# Designing a minibinder against 6-phosphogluconolactonase

The binder covers a largely hydrophobic surface of bacterial 6-phosphogluconolactonase, formed by a strand near the target's N-terminus, another near its C-terminus, and the surrounding loops. Nothing here was tested at the bench: all structures and changes in binding are model predictions.

Target sequence: MFDWILLGVGADGHTASLFPGQTNYDDANLSLVAAHPESGQLRVSKTARVLEAAKRISYLVLGAGKADIVEEINSSPANVLPYPAAKIHAKAGLTEWYLDLDAAAKIA

Starting binder, 78 residues: QLLENPNAPAALRELARIGIHIDVDISPVDAPPVPPRPVLRSPNGPTIFIFDSKEEAAATLRARLEREIERLRRRARQ

Predicted structure:
């Protein structure tokens, strides 16, 4: 399906337009329409199934505003957190994280 | 190019035409370069790369993406 997907991570743990508490990880569709939890703005996103089928996922997570979410994700098993960015990994492939020092301040 | 222009769907469509499927769902990063950094790995989790700056992280990811695209193009010709 995808050879490589590049993703960001919000300070709330969202990725793509998949938000905590809203995400159906078993959605069989290829895409979905999500409402942003604060603004209500509708956004189109790939489903978790599409993301997890990629051969490689790379998360690019930069800046001091991300240090708390990075620490939380790094310190907990992926399955216990409510964050799509913590749960979504390449199930048959590689998952990588690219951080700067500011984003990694609490884990480096 | 892809990391510097997240609204470059023509470039992504051209790669898809030759069998290379890549999605970029992040904002671009601008700024000057900085020196190298250590790499951390978790044995039971994802590989984590930590860079001195956001510019270095983005540039490294772009360079790795470009090398992988070329590798996939070579494999497609064989």
């Amino acid at each position: 399906m995808f050879d490589w997907i590049l993703l960001g991570v919000g300070a709330d743990g969202h990725t793509a337009s998949l938000f905590p508490g809203q995400t159906n990880y078993d959605d069989a569709n290829l895409s979905l329409v999500a409402a942003h939890p604060e603004s209500g703005q509708l956004r189109v996103s790939k489903t978790a199934r599409v993301l997890e089928a990629a051969k490689r996922i790379s998360y690019l997570v930069l800046g001091a505003g991300k240090a708390d979410i990075v620490e939380e994700i790094n310190s907990s098993p992926a399955n216990v957190l409510p964050y799509p960015a913590a749960k979504i990994h390449a199930k048959a492939g590689l998952t990588e994280w690219y951080l700067d020092l500011d984003a990694a301040a609490k884990i480096a | 190019q892809l990391l510097e222009n997240p609204n470059a769907p023509a470039a992504l469509r051209e790669l898809a035409r030759i069998g290379i499927h890549i999605d970029v769902d992040i904002s671009p990063v601008d700024a000057p370069p900085v020196p190298p950094r250590p790499v951390l790995r978790s044995p039971n989790g994802p590989t984590i790369f930590i860079f001195d700056s956001k510019e270095e992280a983005a540039a490294t990811l772009r360079a790795r993406l470009e090398r992988e695209i070329e590798r996939l193009r070579r494999r497609a010709r064989q």

The binder's first strand pairs with the target around W4 and L6, its third strand pairs with target residues 95 to 101, and its second helix lies across target W4, L60 and Y98. Mutations always refer to the binder. Each variant is built on, and compared with, the baseline, meaning the best design so far.

## F49Y + A58K

With F49Y + A58K applied, binding is predicted to rise sharply. In the third strand, Y49 keeps phenylalanine's packing against target E96 and Y98 and its backbone hydrogen bonds to W97 and L99. In the helix, alanine only grazed target L60, whereas K58 rests against L62, probably through its long aliphatic stem. Neither mutation can be credited alone, and both enter the baseline.

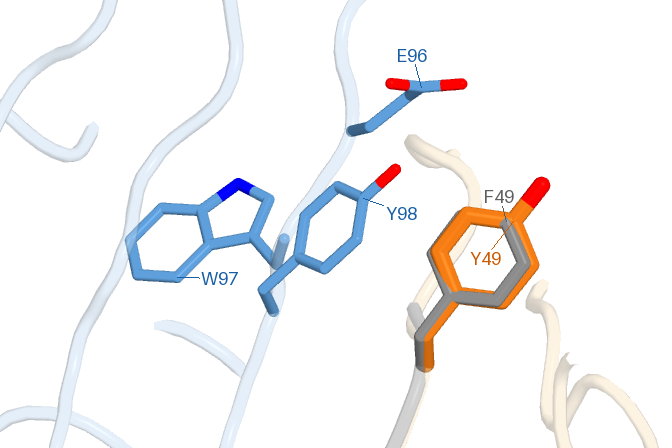
F49Y beside target E96, W97 and Y98, with the old side chain gray, the new one orange and target residues blue. In every panel, a dashed line is a polar contact in that particular model; the discussion ignores those that don't recur across predictions.

## P46Y

Against the baseline, the P46Y variant is predicted to bind more tightly. Proline in the third strand touched target T95 and W97; tyrosine keeps both and reaches H89. Nearby, binder P43 and N44 gain contacts with target N74, S75 and A78. The larger side chain may fill this edge of the interface better. Y46 is carried forward.

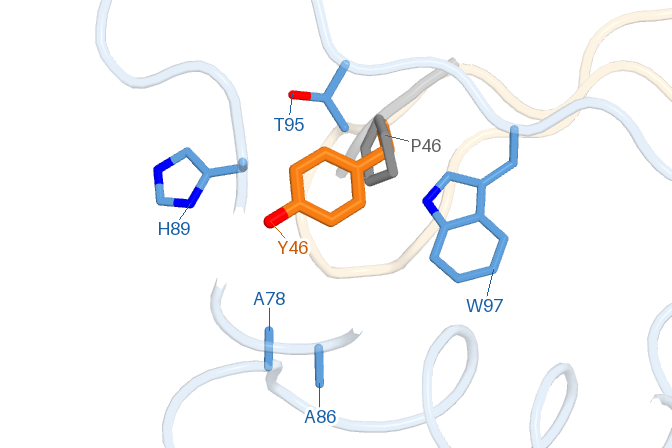
P46Y with target H89, T95 and W97.

## E68Y

E68Y is expected to lower affinity. The helix glutamate packed against target W4, and tyrosine adds packing and a hydrogen bond with D3. However, the binder shifts, and its H21 loses its hold on target F2 and D3. The local gain seems to cost strand pairing, and E68 stays.

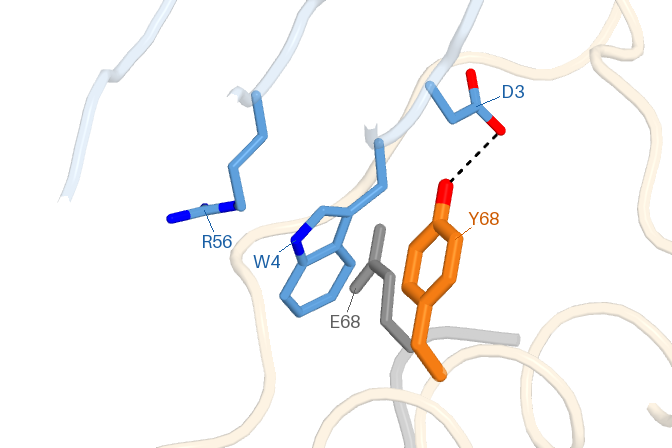
E68Y with target D3, W4 and R56.

## Y46L + R64E

Placed in the baseline, Y46L + R64E shifts predicted binding strongly for the worse. Leucine gives up target H89, T95 and W97 and only brushes I73 and N74. In the helix, glutamate loses arginine's hydrogen bond to target Y98 and makes little other contact. Either loss could be responsible, and both mutations are dropped.

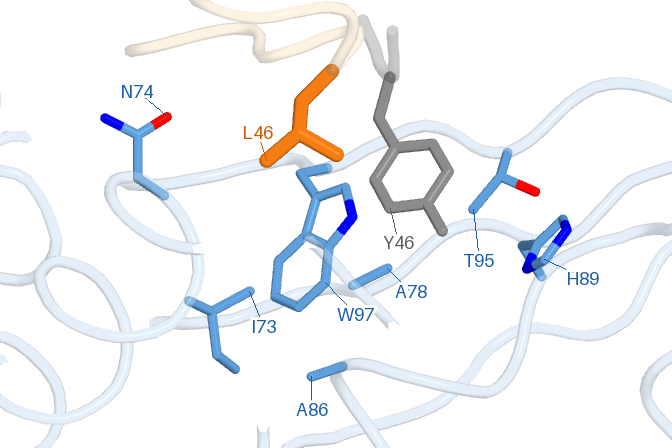
Y46L with target I73, N74, H89, T95 and W97.

## L2M

If L2M is applied, predicted binding stays flat. Neither side chain makes a lasting target contact from this N-terminal loop, so the exchange probably has little to act on. The baseline keeps L2.

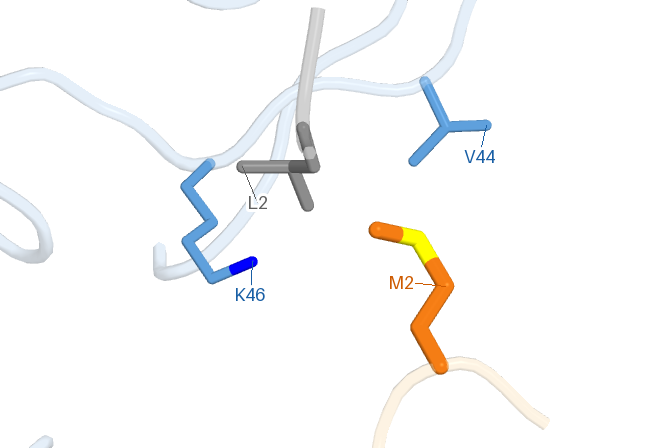
L2M near target V44 and K46, with the old binder overlaid on the new pose.

## K58F

The K58F variant is modelled to bind much more weakly than the baseline. Phenylalanine packs against target L60 instead of L62, the binder moves, and its H21 and D23 lose backbone bonds to target D3 and W4. Although the neighbors are hydrophobic, a rigid ring may fit less easily than a flexible lysine. K58 stays.

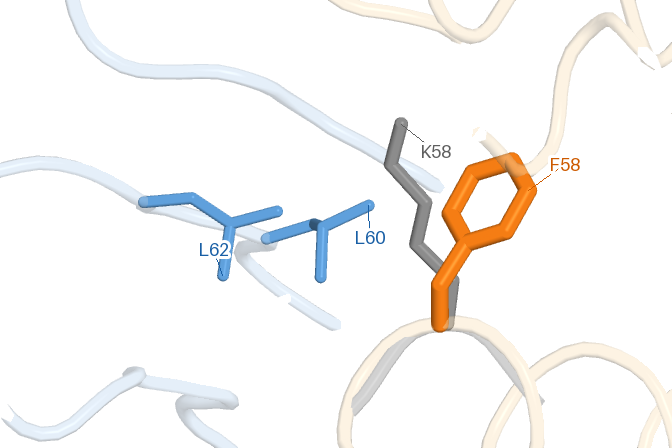
K58F with target L60 and L62.

## F51V

F51V is expected to reduce affinity substantially. At the end of the third strand, phenylalanine packed on target Y98 and made backbone bonds to L99 and L101. Valine touches D100 but loses Y98 and the bond to L101. Although valine generally suits strands, it appears too short here, and F51 is retained.

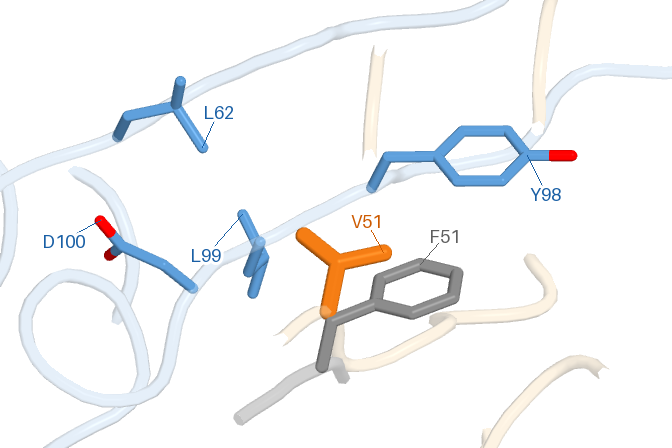
F51V with target L62, Y98, L99 and D100.

## Q1Y

Introducing Q1Y makes predicted binding much less favorable. The terminal glutamine had no stable contact, and tyrosine only skims target L7, A16 and K46. The binder nevertheless shifts, and its H21 loses its hydrogen bonds to target D3. Such faint new contacts do not readily explain so large an effect. The mutation is discarded.

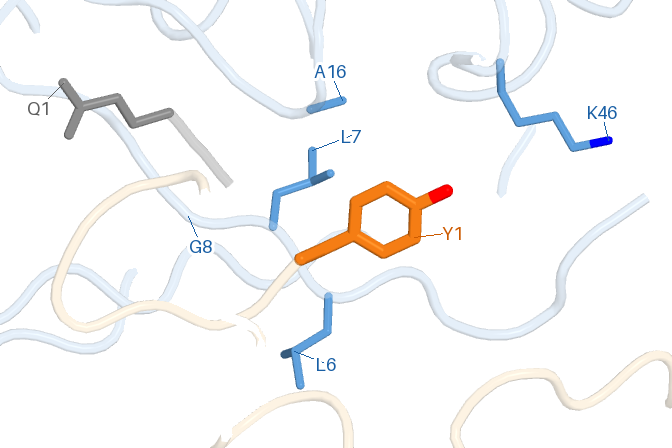
Q1Y near target L7, A16 and K46, with the old binder overlaid on the new pose.

## Q1N + R64L

With Q1N + R64L, binding is predicted to fall. Asparagine, like glutamine, makes no persistent contact. L64 packs against target Y98 but cannot supply arginine's hydrogen bond, and binder H21 again lets go of target D3. The missing bond to Y98 is a plausible cause, though position 1 cannot be excluded. The baseline is unchanged.

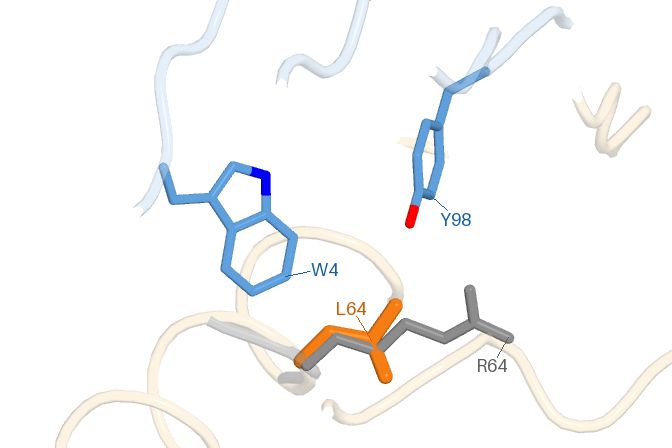
R64L with target W4 and Y98.

## I22L + P43V

Compared with the baseline, I22L + P43V is predicted to bind far more tightly. In the first strand, isoleucine lay loosely near target F2, D3 and W4, whereas L22 packs on L6. The strand pairing changes register: binder G19 now bonds to the backbone of target D3 and W4, and H21 moves along to W4 and L6.

In the loop at position 43, proline touched target N74 and S75. Valine packs on S75 and S76 and forms a backbone hydrogen bond with N74, plausibly using the amide hydrogen that proline lacks. Either site may drive the gain, and both mutations join the baseline.

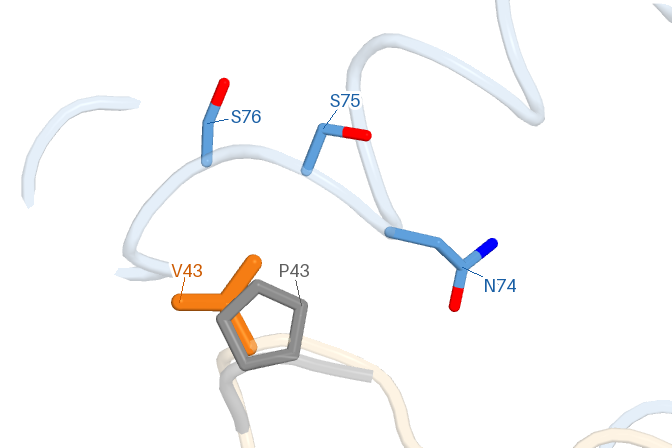
P43V with target N74, S75 and S76.

## P28R + K54A

P28R + K54A is expected to leave affinity intact. Loop position 28 stays clear of the target with either residue. In the helix, alanine still touches target L62 and D100, suggesting that the charged tip of K54 adds little. Neither mutation is adopted.

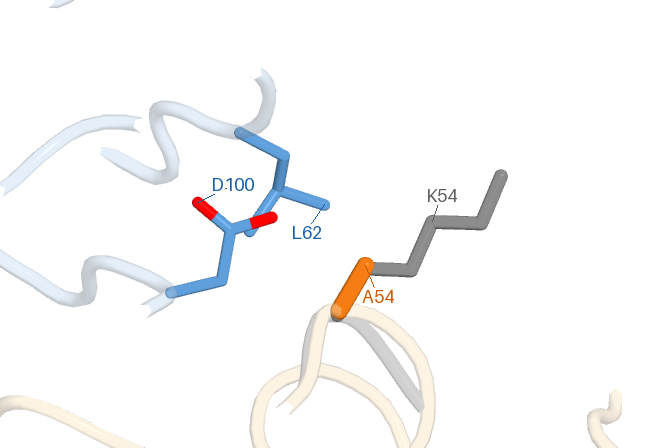
K54A with target L62 and D100.

## H21N + L61I

In the baseline, H21N + L61I causes a large drop in predicted binding. Histidine packed on target F2, I5 and K46; asparagine exchanges these for L7 and loses the backbone bond to W4 as the strand slips again. In the helix, isoleucine keeps target L6 and Y98 but loses leucine's contacts with W4 and L60. Both sites lose packing, so the cause cannot be assigned, and both mutations are rejected.

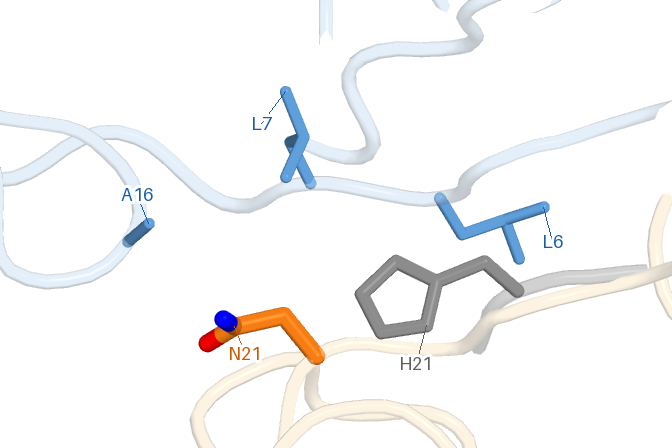
H21N with target L6, L7 and A16, with the old binder overlaid on the new pose.

## Y46M + S53K

If Y46M + S53K is applied, predicted binding holds level. Methionine loses target H89 but, unlike the earlier leucine, retains T95 and W97. An aromatic ring therefore seems dispensable if a long side chain covers those two residues. Loop position 53 only grazes target D100 as either serine or lysine. The baseline stands.

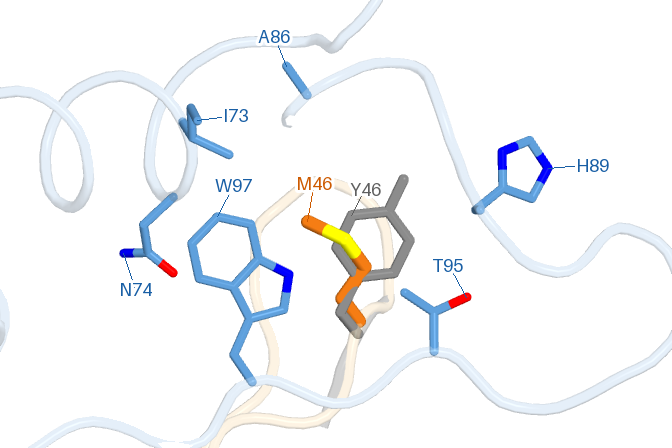
Y46M with target H89, T95 and W97.

## L65A

The L65A variant and the baseline are modelled to bind about equally. Shortening this helix residue removes its contact with target L6 but preserves that with W4. Binder L22, V24 and L61 also cover target L6, which may make the lost contact redundant. L65 is kept.

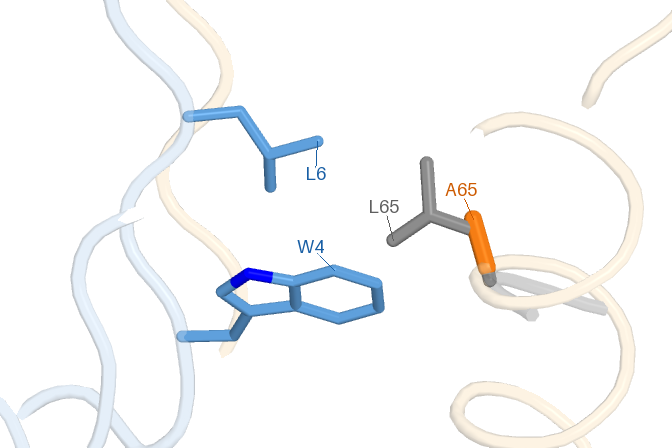
L65A with target W4 and L6.

## R75H

R75H is expected to have little effect on affinity. Near the end of the helix, arginine formed a salt bridge with target D3 but also sat near the positive K55. Histidine engages neither, so attraction and repulsion may have roughly cancelled. R75 remains.

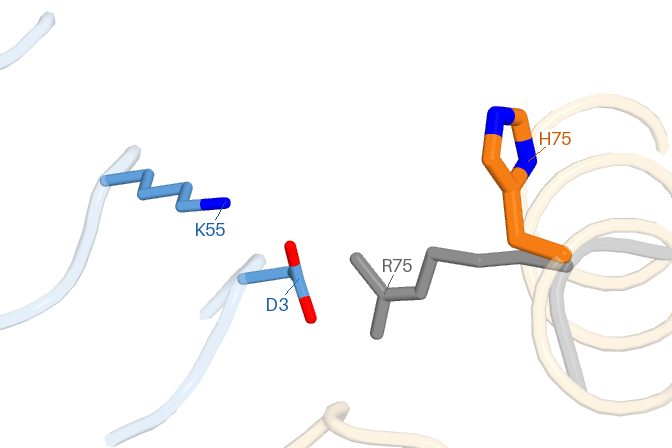
R75H with target D3 and K55.

## L40W + R64K

Added to the baseline, L40W + R64K leaves predicted binding where it was. In the second strand, tryptophan trades leucine's contact with target I107 for A108. K64 reproduces arginine's packing and hydrogen bond with target Y98, still close to the like-charged R56. Together with the glutamate and leucine variants, this suggests a preference for a long hydrogen-bond donor, although position 64 was never changed alone. Neither mutation is kept.

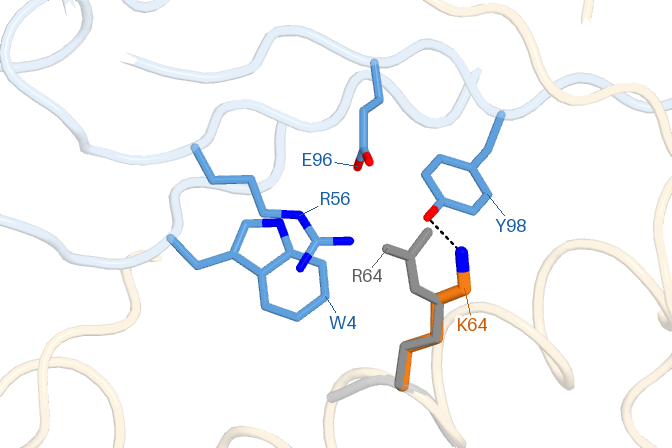
R64K with target W4, R56, E96 and Y98.

## H21Y + V24A

With H21Y + V24A, predicted binding stays much the same. Unlike asparagine, tyrosine preserves histidine's packing on target F2, I5 and K46 and both backbone bonds, consistent with a site that suits a ring. In the following loop, alanine keeps target L6 and L7 but loses valine's contacts with G8 and L60. The baseline does not change.

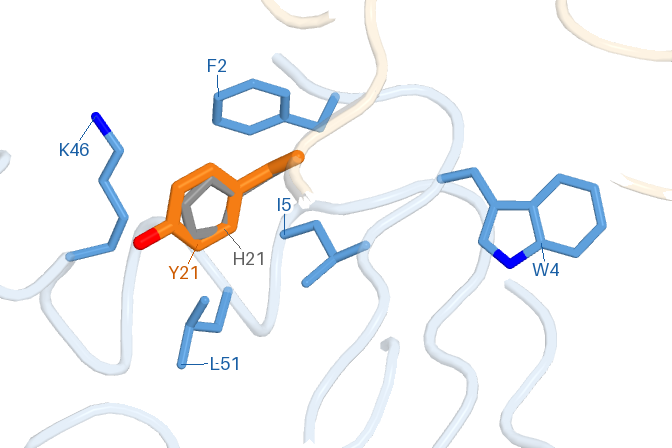
H21Y with target F2, W4, I5 and K46.

## D23K + R75Q

The D23K + R75Q variant is predicted to bind far more weakly than the baseline. Lysine loses the first-strand backbone bond that aspartate made to target L6, and glutamine loses the salt bridge to D3. The binder shifts, and its G19 unpairs from target D3 and W4. Since R75H gave up the same salt bridge harmlessly, the charge reversal at position 23 is the likelier cause, though it was not isolated. Both mutations are dropped.

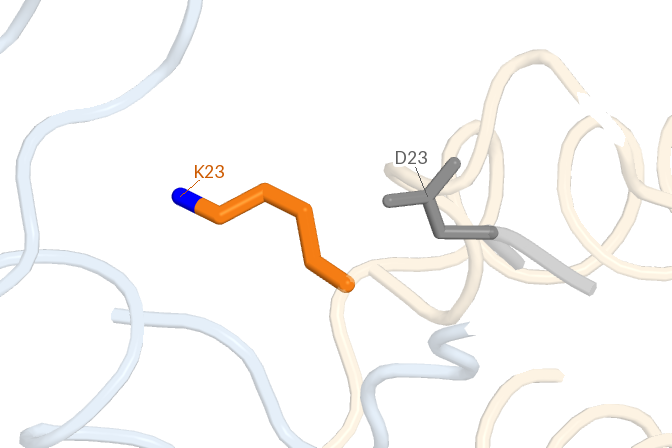
D23K, with the old binder overlaid on the new pose and no target residue near enough to draw.

## The resulting design

The best design carries I22L + P43V + P46Y + F49Y + A58K. It is predicted to bind far better than the starting binder, and its interface is modelled with confidence.

Final sequence: QLLENPNAPAALRELARIGIHLDVDISPVDAPPVPPRPVLRSVNGYTIYIFDSKEEAKATLRARLEREIERLRRRARQ

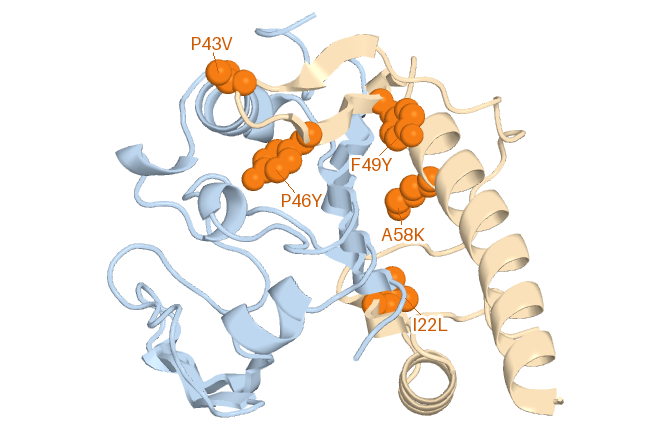
The whole final complex, with the target pale blue, the binder pale orange and side chains that differ from the start as orange spheres.

## What this target wants from a binder

The predictions favor backbone pairing along both target strands: binder G19, H21 and D23 against target D3, W4 and L6, and binder T47, Y49 and F51 against target W97, L99 and L101. Binder V43 adds a backbone bond to target N74.

Among binder side chains, they favor phenylalanine at 51 against target Y98, tyrosine or methionine at 46 over target T95 and W97, and lysine at 58 beside target L62. Evidence from paired mutations also supports histidine or tyrosine at 21, leucine at 22 and 61, aspartate at 23, valine at 43, tyrosine at 49, and arginine or lysine at 64 to bond with target Y98. Binder positions 2, 24, 28, 40, 53, 54, 65 and 75 tolerated the substitutions tried.

The predictions disfavor shrinking F51 to valine, placing aromatic rings at binder positions 1, 58 or 68, and probably putting lysine at 23. Those last four changes all came with a displaced binder and lost bonds at the target's N-terminal strand, so a new contact seems worth having only if that pairing survives.